Engineer: The site on this HEAT repeat-containing protein from Bacteroidales is mostly helical, with hydrophobic side chains lying among many acidic ones and an arginine. How does an antibody Fv cover the greasy parts while accommodating the charges?

The target is: MAITSERLRQTFSEGGSQEIYKEVKAAGDFLGFARRYVFDVDYRVARSALWGLTKAMNEELSELQVILNELIDQAMQTENSSVRRLTLNIIERLKMDEDNLRTDFLDFCFEHMVSIEEFPGTQTLCMKLAYRMCTFYPELMDELKRTLEAMEIDYYKPAVKCLRKRILSGQYR

The starting Fv is: VH: QVQLVQSGAEVKKPGASVKVSCKAFGYTLFYYDMHWVRQAPGQGLEWVGWINHDNGSTNYAQKFQGRVTMTRDTSISTAYMELSRLRSDDTAVYYCARASFLDKALTIWGQGTMVTVSS VL: DIQMTQSPSSVSASVGDRVTIACRASESVSNRLNWYQQRPGKAPQLLIYAASTLESGVPSRFSGSGSGTDFTLTINSLQPEDFATYYCQQSYSAPFTFGGGTKLEIK

Backbone model:
């Protein structure tokens, strides 16, 4: 079956997302697929495209490196929680380097990793991304640890508390 | 190691302007907001304003709005506060202080610059 | 603007005493409350941030508590070097206002 906006809009299941991934893989153009559908104004299209891409291998996702900044913009700007989480999942599997450090994205990750109104999956992704960005400069790593130390732990789910503890103890890489 | 070093004391007449500098050592000014706080002799601490690290936007306490200008020059790691139309009640020690990211606590303070306004 | 009220304005105490300083905000500041120590002729120094988190290098005899509008700084087992003026500051909403200060004097 051909991939279209209508098909993506109507994909609601793990099985449907797996079929999307298999078809993108067979076509061999992850970047073209991402450019066409990931940024769709209809969140259902974007969500289904992103969900399919989460099934890809890291080597396959590396094609998306050239649109990293657009993915970052979407993660910060979207009002849809699933689109945000799935976009952050893809970003976390891409490379970030010191020369392209975005202070707006750093601020976003710091804010969302501690926000009690945020979903735990998004909190952990933001914490992982903040950690990676902070590895470039010791003073930024100190800021991360200050922020993690100030968290009121009882407000957070086990996955968030576990990641926090590993970072503070130096056991997270 | 990490420190903020401010320009020297100033004596000004009413109606003049003063520009205080604050040079950062041991870190990059680009990543941290800079705050300015003053203290009149024998009095408490008073927040004057801040300049944002990312885009250089500013926020000033209402009583200073229209008289204060905060700027930075990241190429020489220096922040500035200029206060115009000075009055005798502007006599104070002026501090620069670096704020942490989320809690905005003032973690590193300059040594202070005494500004005396007298006729 | 959020008003910060400290009490008492001054306190006399002996070495070894427990001292408690109160800070009240005119509206909720969540946990965005900081405490500073200022020794005579010196710049202020941060003691506590986020209401209760001790700044690195600050002795464990200092502690902070509270949330919302009512906050407390406690010094357990007062030492001679604790002579200073103490300020609370909210960092929830600009302008980031300070309390009026509490001068701690040794008896």
């Amino acid at each position: 079956m051909a991939i279209t906006s209508e098909r993506l809009r109507q994909t609601f299941s793990e099985g449907g997302s797996q079929e999307i991934y298999k078809e993108v893989k067979a076509a061999g153009d992850f970047l073209g697929f991402a450019r066409r559908y990931v940024f769709d104004v209809d969140y259902r299209v974007a969500r289904s495209a992103l969900w399919g891409l989460t099934k890809a291998m890291n080597e396959e996702l590396s094609e998306l490196q050239v649109i990293l900044n657009e993915l970052i913009d979407q993660a910060m700007q979207t009002e849809n929680s699933s689109v945000r989480r799935l976009t952050l999942n893809i970003i976390e599997r891409l490379k970030m380097d010191e020369d392209n450090l975005r202070t707006d994205f750093l601020d976003f990750c710091f804010e969302h990793m501690v926000s009690i109104e945020e979903f735990p999956g998004t909190q952990t992704l933001c914490m992982k991304l903040a950690y990676r960005m902070c590895t470039f400069y010791p003073e930024l790593m100190d800021e991360l640890k200050r922020t993690l130390e100030a968290m009121e732990i009882d407000y957070y789910k086990p996955a968030v508390k576990c990641l926090r503890k590993r970072i503070l103890s130096g056991q997270y890489r | 190691q990490v420190q903020l070093v401010q320009s020297g004391a100033e004596v000004k007449k009413p109606g003049a302007s003063v520009k205080v500098s604050c040079k950062a050592f041991g870190y990059t000014l680009f990543y941290y907001d800079m705050h300015w706080v003053r203290q009149a002799p024998g009095q408490g601490l008073e927040w004057v304003g801040w300049i944002n690290h990312d885009n250089g936007s500013t926020n000033y306490a209402q009583k200073f709005q229209g008289r204060v200008t905060m700027t930075r020059d990241t190429s020489i790691s220096t922040a500035y506060m200029e206060l115009s139309r000075l009055r005798s009640d502007d006599t104070a020690v002026y501090y620069c202080a670096r704020a942490s990211f989320l809690d905005k606590a003032l973690t590193i303070w300059g040594q202070g610059t005494m500004v005396t306004v007298s006729s | 603007d959020i008003q910060m009220t400290q009490s008492p304005s001054s306190v006399s105490a002996s070495v070894g005493d427990r001292v408690t300083i109160a800070c009240r905000a005119s509206e909720s500041v969540s946990n965005r409350l900081n405490w500073y120590q200022q020794r005579p002729g010196k710049a202020p120094q941060l003691l506590i941030y986020a209401a209760s988190t001790l700044e690195s290098g600050v002795p464990s005899r200092f502690s902070g508590s509270g949330s919302g509008t009512d906050f407390t700084l406690t010094i357990n087992s007062l030492q001679p070097e604790d002579f200073a003026t103490y300020y609370c500051q909210q960092s929830y909403s600009a302008p980031f206002t300070f309390g009026g200060g509490t001068k701690l004097e040794i008896k």

Analyst: All structures and binding effects here are computed, not measured. H: and L: mark the binder's heavy and light chains, target residues have no prefix, and numbering is sequential along each chain. Each mutant is built on and compared with the parent, the best design so far.

Engineer: Is binding diminished in the H:Y31R + L:E55Y mutant?

Analyst: Yes, predicted binding is greatly diminished. In the parent, H:Y31 of CDR-H1 rests against L101, T103, Y137 and L140, while L:E55 of CDR-L2 forms a salt bridge with R146. Putting a charge on a largely hydrophobic patch and removing an ion pair could both hurt, but the mutant has no reliable pose to show which matters.

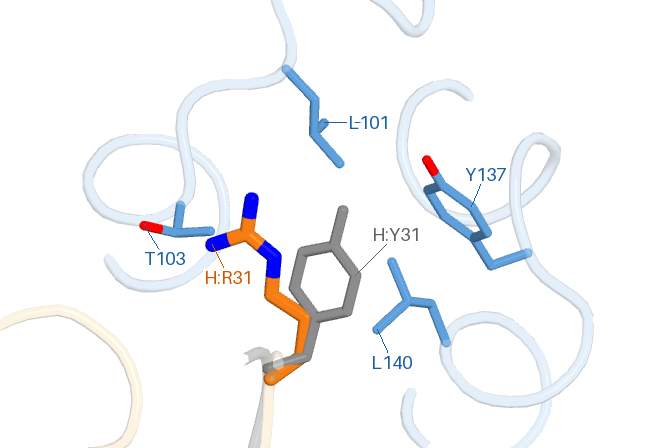
H:Y31R overlaid on the parent's pose near L101, T103, Y137 and L140, with the old side chain gray, the new one orange and target residues blue. Each close-up shows one of several predicted models, with close polar atoms joined by dashes; the description keeps to bonds found in a majority of the models.

Engineer: Does H:H53Q + H:T107Y improve complementarity?

Analyst: No, modelled binding is about unchanged. In CDR-H3, the tyrosine hydrogen-bonds to E143 and packs against R146, which threonine only grazed. However, H:H53 of CDR-H2 takes its hydrogen bond to D107 with it, H:Y31 loses some packing, and H:D103 loses a salt bridge to R146. The gains and losses may cancel.

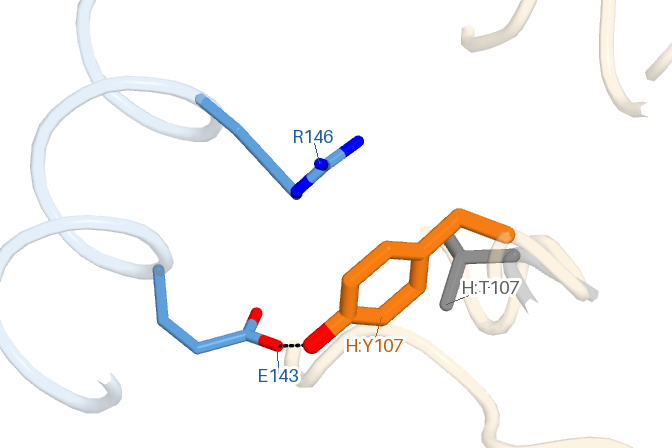
H:T107Y beside E143 and R146.

Engineer: Does H:D103S + L:T53D bring stronger binding than the parent's?

Analyst: No, predicted binding weakens sharply, and no dependable pose emerges. Serine cannot keep the CDR-H3 salt bridge to R146, and the new CDR-L2 aspartate would lie near E149. Repulsion between those acids is plausible, though neither replacement is isolated.

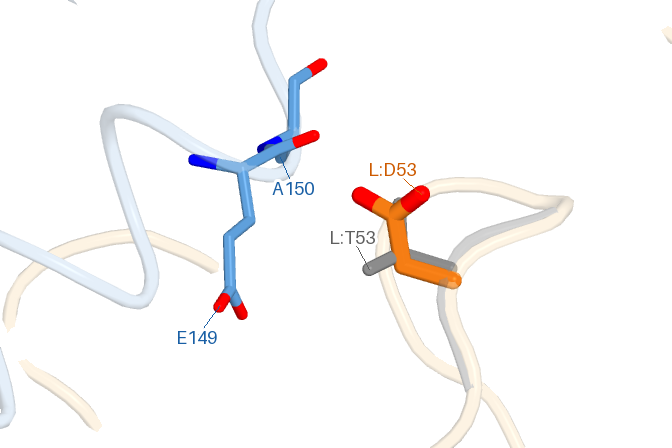
L:T53D overlaid on the parent's pose near E149 and A150.

Engineer: Judge H:F101W + H:D103Y: does binding drop?

Analyst: No, it is predicted to hold steady, and the parent stays. H:F101 of CDR-H3 sits against L106, F110, L140 and E143. Tryptophan keeps these and adds T103 and D107. H:Y103 exchanges the salt bridge for packing on T147 and A150, while H:L102 slips off F110. The wider coverage brings no net benefit.

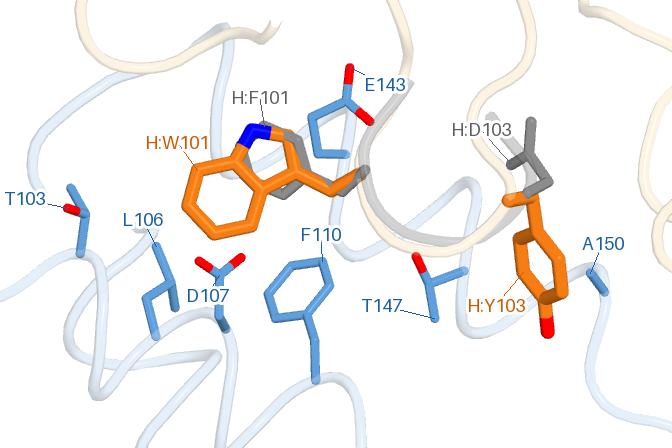
H:F101W + H:D103Y with L106, F110, T147 and A150.

Engineer: Is binding diminished with H:Y32R + H:S100Q?

Analyst: Yes, severely, in the prediction. H:Y32 lies against E139 and E143 and hydrogen-bonds to the E139 backbone, while H:S100 just brushes E143 and R146. Arginine might seem suited to those acids, but losing the ring or crowding H:100 may cost more. The pose is too uncertain to tell.

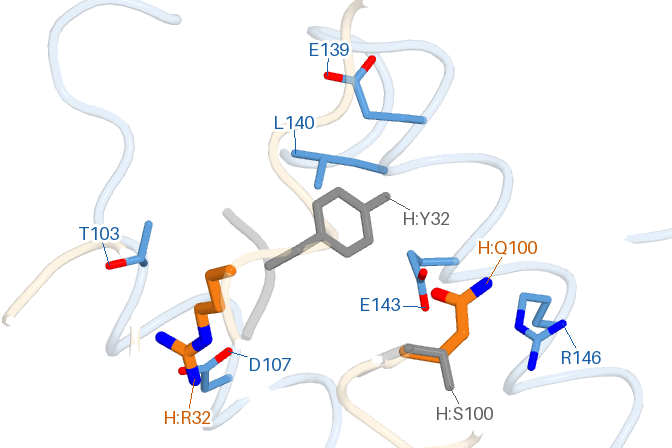
H:Y32R + H:S100Q overlaid on the parent's pose near E139, E143 and R146.

Engineer: Does H:Y32F + H:D54N improve the fit at the interface?

Analyst: Yes, predicted binding improves, and this becomes the parent. H:F32 gives up the hydrogen bond but keeps its packing and adds L140. In CDR-H2, H:N54 retains the hydrogen bond to T103 and gains one to D107, as an amide can donate where a carboxylate cannot. The light chain also gains packing on E149 and A150. Either replacement could be responsible.

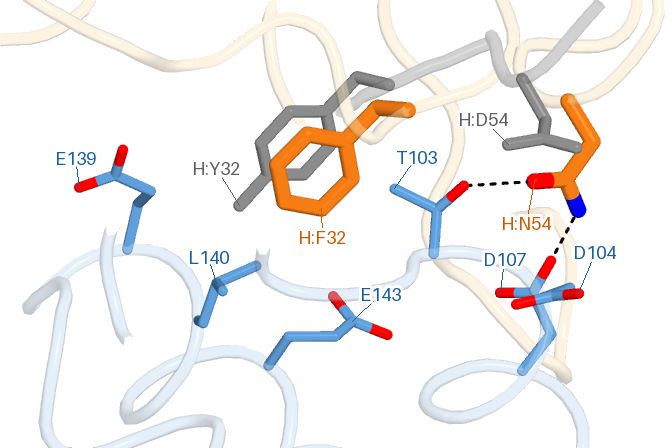
H:Y32F + H:D54N with T103, D107, E139, L140 and E143.

Engineer: Does H:F32H + L:Y49V make binding stronger?

Analyst: No, computed binding is far weaker. Histidine only grazes E139, where phenylalanine covered E139, L140 and E143. The framework residue L:Y49 packed against R146 and A150 and hydrogen-bonded to the R146 backbone, whereas valine hardly reaches R146. Both sites probably miss their larger rings.

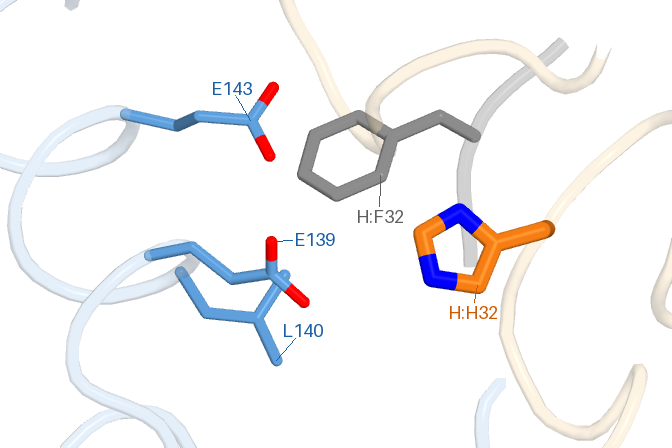
H:F32H beside E139, L140 and E143.

Engineer: Judge H:Y31L: does binding drop?

Analyst: No, it holds about steady in the model, and the parent is kept. Leucine lets go of L101 and T103, retains Y137 and L140, and adds E139. Neighbouring CDR-H1 residues pick up contacts with E139 and T103, which may compensate.

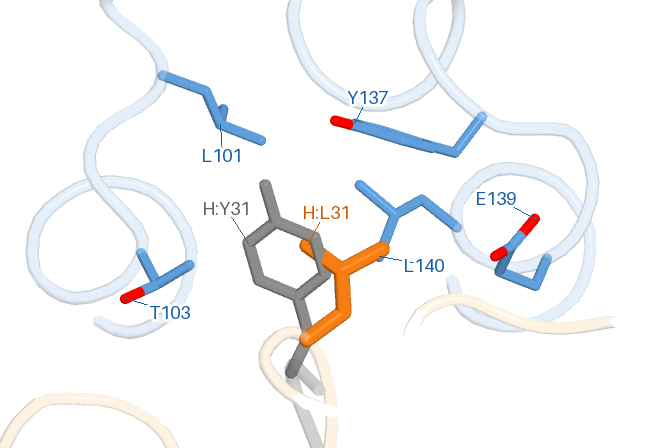
H:Y31L among L101, T103, Y137, E139 and L140.

Engineer: Is binding diminished in the H:D103Y mutant?

Analyst: No, it is predicted to be enhanced, and the replacement is carried forward. In this parent the aspartate has no stable contact, so tyrosine gains T147 and A150 with no salt bridge to sacrifice. Elsewhere H:R98 pairs with E143, and CDR-H1 adds packing. The earlier tie involving this tyrosine may reflect the different parent or the accompanying tryptophan.

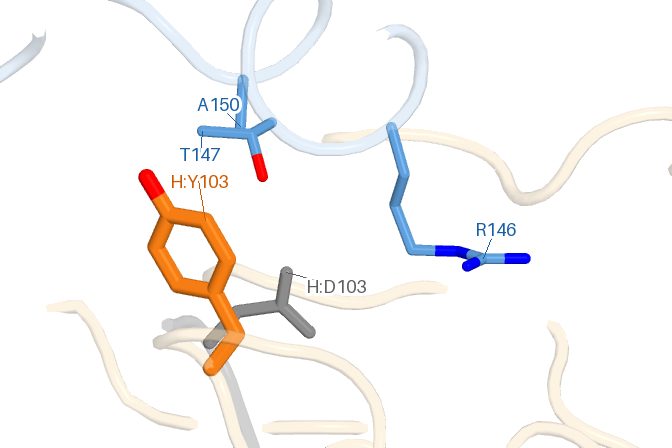
H:D103Y near R146, T147 and A150.

Engineer: Does H:F30A + H:Y31L improve complementarity?

Analyst: Yes, modelled binding improves, giving a new parent. Alanine drops the T103 contact, leucine keeps only Y137 and L140, and H:L102 leaves F110, while H:T28 gains a hydrogen bond to E139. Smaller side chains may let CDR-H1 settle better, but the contacts explain little. H:Y31L alone was neutral on an earlier parent, so the alanine or the combination may matter.

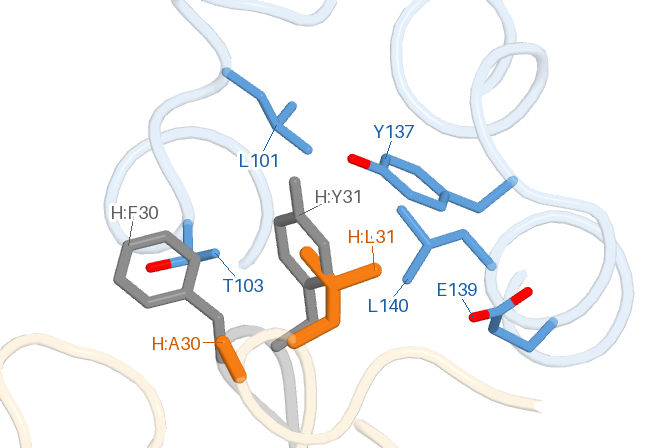
H:F30A + H:Y31L with T103, Y137, E139 and L140.

Engineer: Does H:F32S bring about stronger binding?

Analyst: No, predicted binding weakens. Serine makes no lasting contact where the ring covered E139, L140 and E143, and H:L102 regaining F110 does not make up for it. This single replacement suggests that the ring's packing matters.

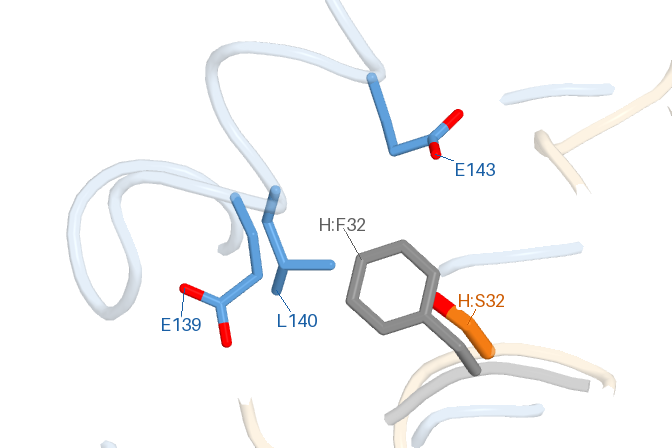
H:F32S beside E139, L140 and E143.

Engineer: Judge H:N54L + H:S100I: does binding drop?

Analyst: Yes, it is predicted to drop steeply. Leucine still touches T103 and D104 but cannot make asparagine's hydrogen bonds to T103, D107 and the D104 backbone. Isoleucine presses on E143 and R146, while H:R98 loses its salt bridge and H:F32 loses L140. Lost polar bonds and added bulk may both contribute.

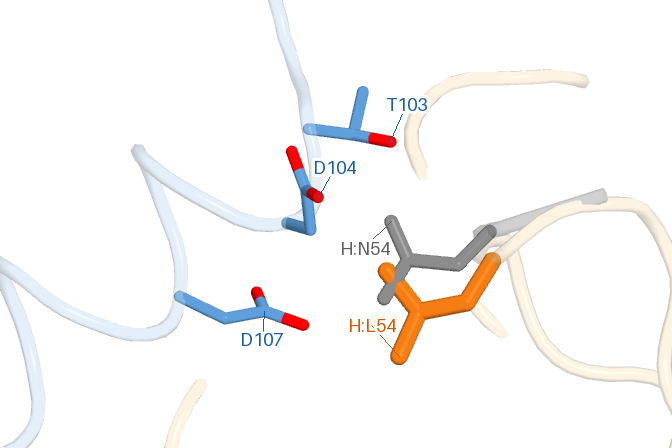
H:N54L with T103, D104 and D107.

Engineer: Is binding diminished with H:S100D + H:F101W?

Analyst: Yes, computed binding is diminished. H:D100 forms a salt bridge with R146 but also sits close to E143, and H:T107 loses its packing on R146. Tryptophan again adds T103 and D107. Since it was tolerated in another pair, repulsion at the aspartate is the likelier cause, though unproven.

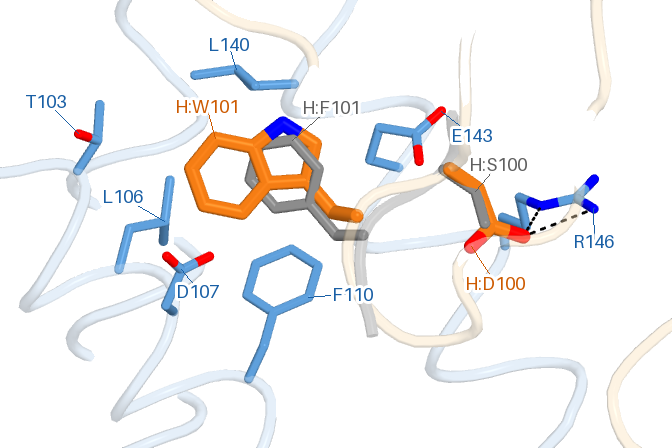
H:S100D + H:F101W with L106, F110, E143 and R146.

Engineer: Does L:Y49D improve the fit?

Analyst: No, predicted binding worsens. Aspartate gains a salt bridge to R146 but forfeits the tyrosine's packing and backbone hydrogen bond, and H:Y103 comes away from T147 and A150. An ion pair seems a poor substitute for a ring that may also support its neighbour.

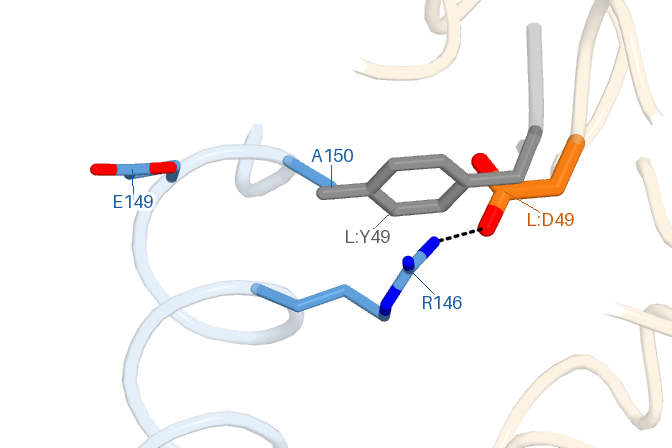
L:Y49D near R146, E149 and A150.

Engineer: Does H:L31Y + H:S100N give stronger binding than the parent's?

Analyst: No, modelled binding is much weaker. Tyrosine recovers L101 and T103, and asparagine, like serine, only skims E143 and R146. H:T28 loses a hydrogen bond to E139, and H:Y103 loses T147. These modest shifts do not explain so large a fall.

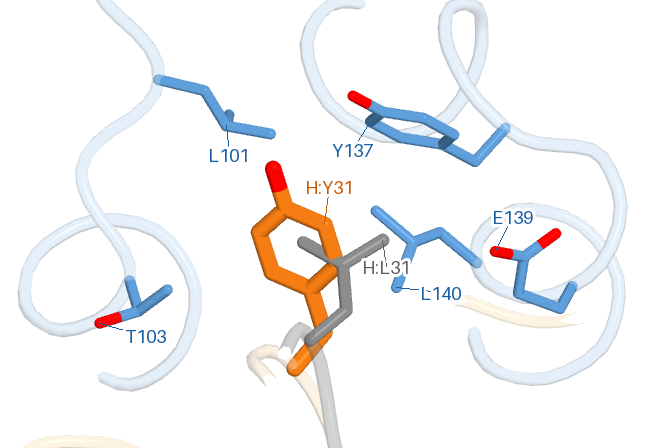
H:L31Y among L101, T103, Y137, E139 and L140.

Engineer: Which design ranks best overall?

Analyst: The one carrying H:F30A + H:Y31L + H:Y32F + H:D54N + H:D103Y. It is predicted to bind far better than the start, with a confidently modelled interface.

Its sequence is: VH: QVQLVQSGAEVKKPGASVKVSCKAFGYTLALFDMHWVRQAPGQGLEWVGWINHNNGSTNYAQKFQGRVTMTRDTSISTAYMELSRLRSDDTAVYYCARASFLYKALTIWGQGTMVTVSS VL: DIQMTQSPSSVSASVGDRVTIACRASESVSNRLNWYQQRPGKAPQLLIYAASTLESGVPSRFSGSGSGTDFTLTINSLQPEDFATYYCQQSYSAPFTFGGGTKLEIK

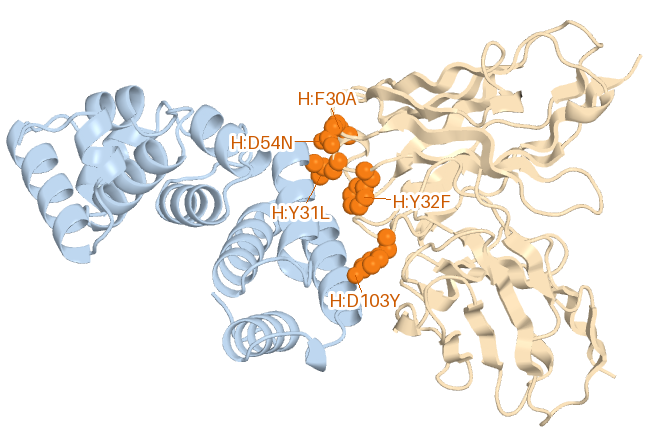
The final complex, with the target pale blue, the binder pale orange and side chains that differ from the start as orange spheres.

Engineer: What does this target want from a binder?

Analyst: The predictions favor aromatic packing across the helices: H:F101 on L106, F110 and L140, H:F32 across E139, L140 and E143, H:Y103 on T147 and A150, and L:Y49 against R146. They favor a hydrophobic side chain at H:31 facing Y137 and L140, with leucine beside H:A30 ranking best. Polar groups complete the modelled interface: H:H53 and H:N54 hydrogen-bond to D107, H:T28 to E139, and H:R98 and L:E55 pair with E143 and R146 respectively.

They disfavor small or more polar substitutes for the rings at H:32 and L:49, even when a salt bridge is on offer. Serine looks safest at H:100, since every mutant enlarging it ranks lower, although each also carries a second replacement. Acids placed near E143 or E149 look risky too, on similarly indirect evidence.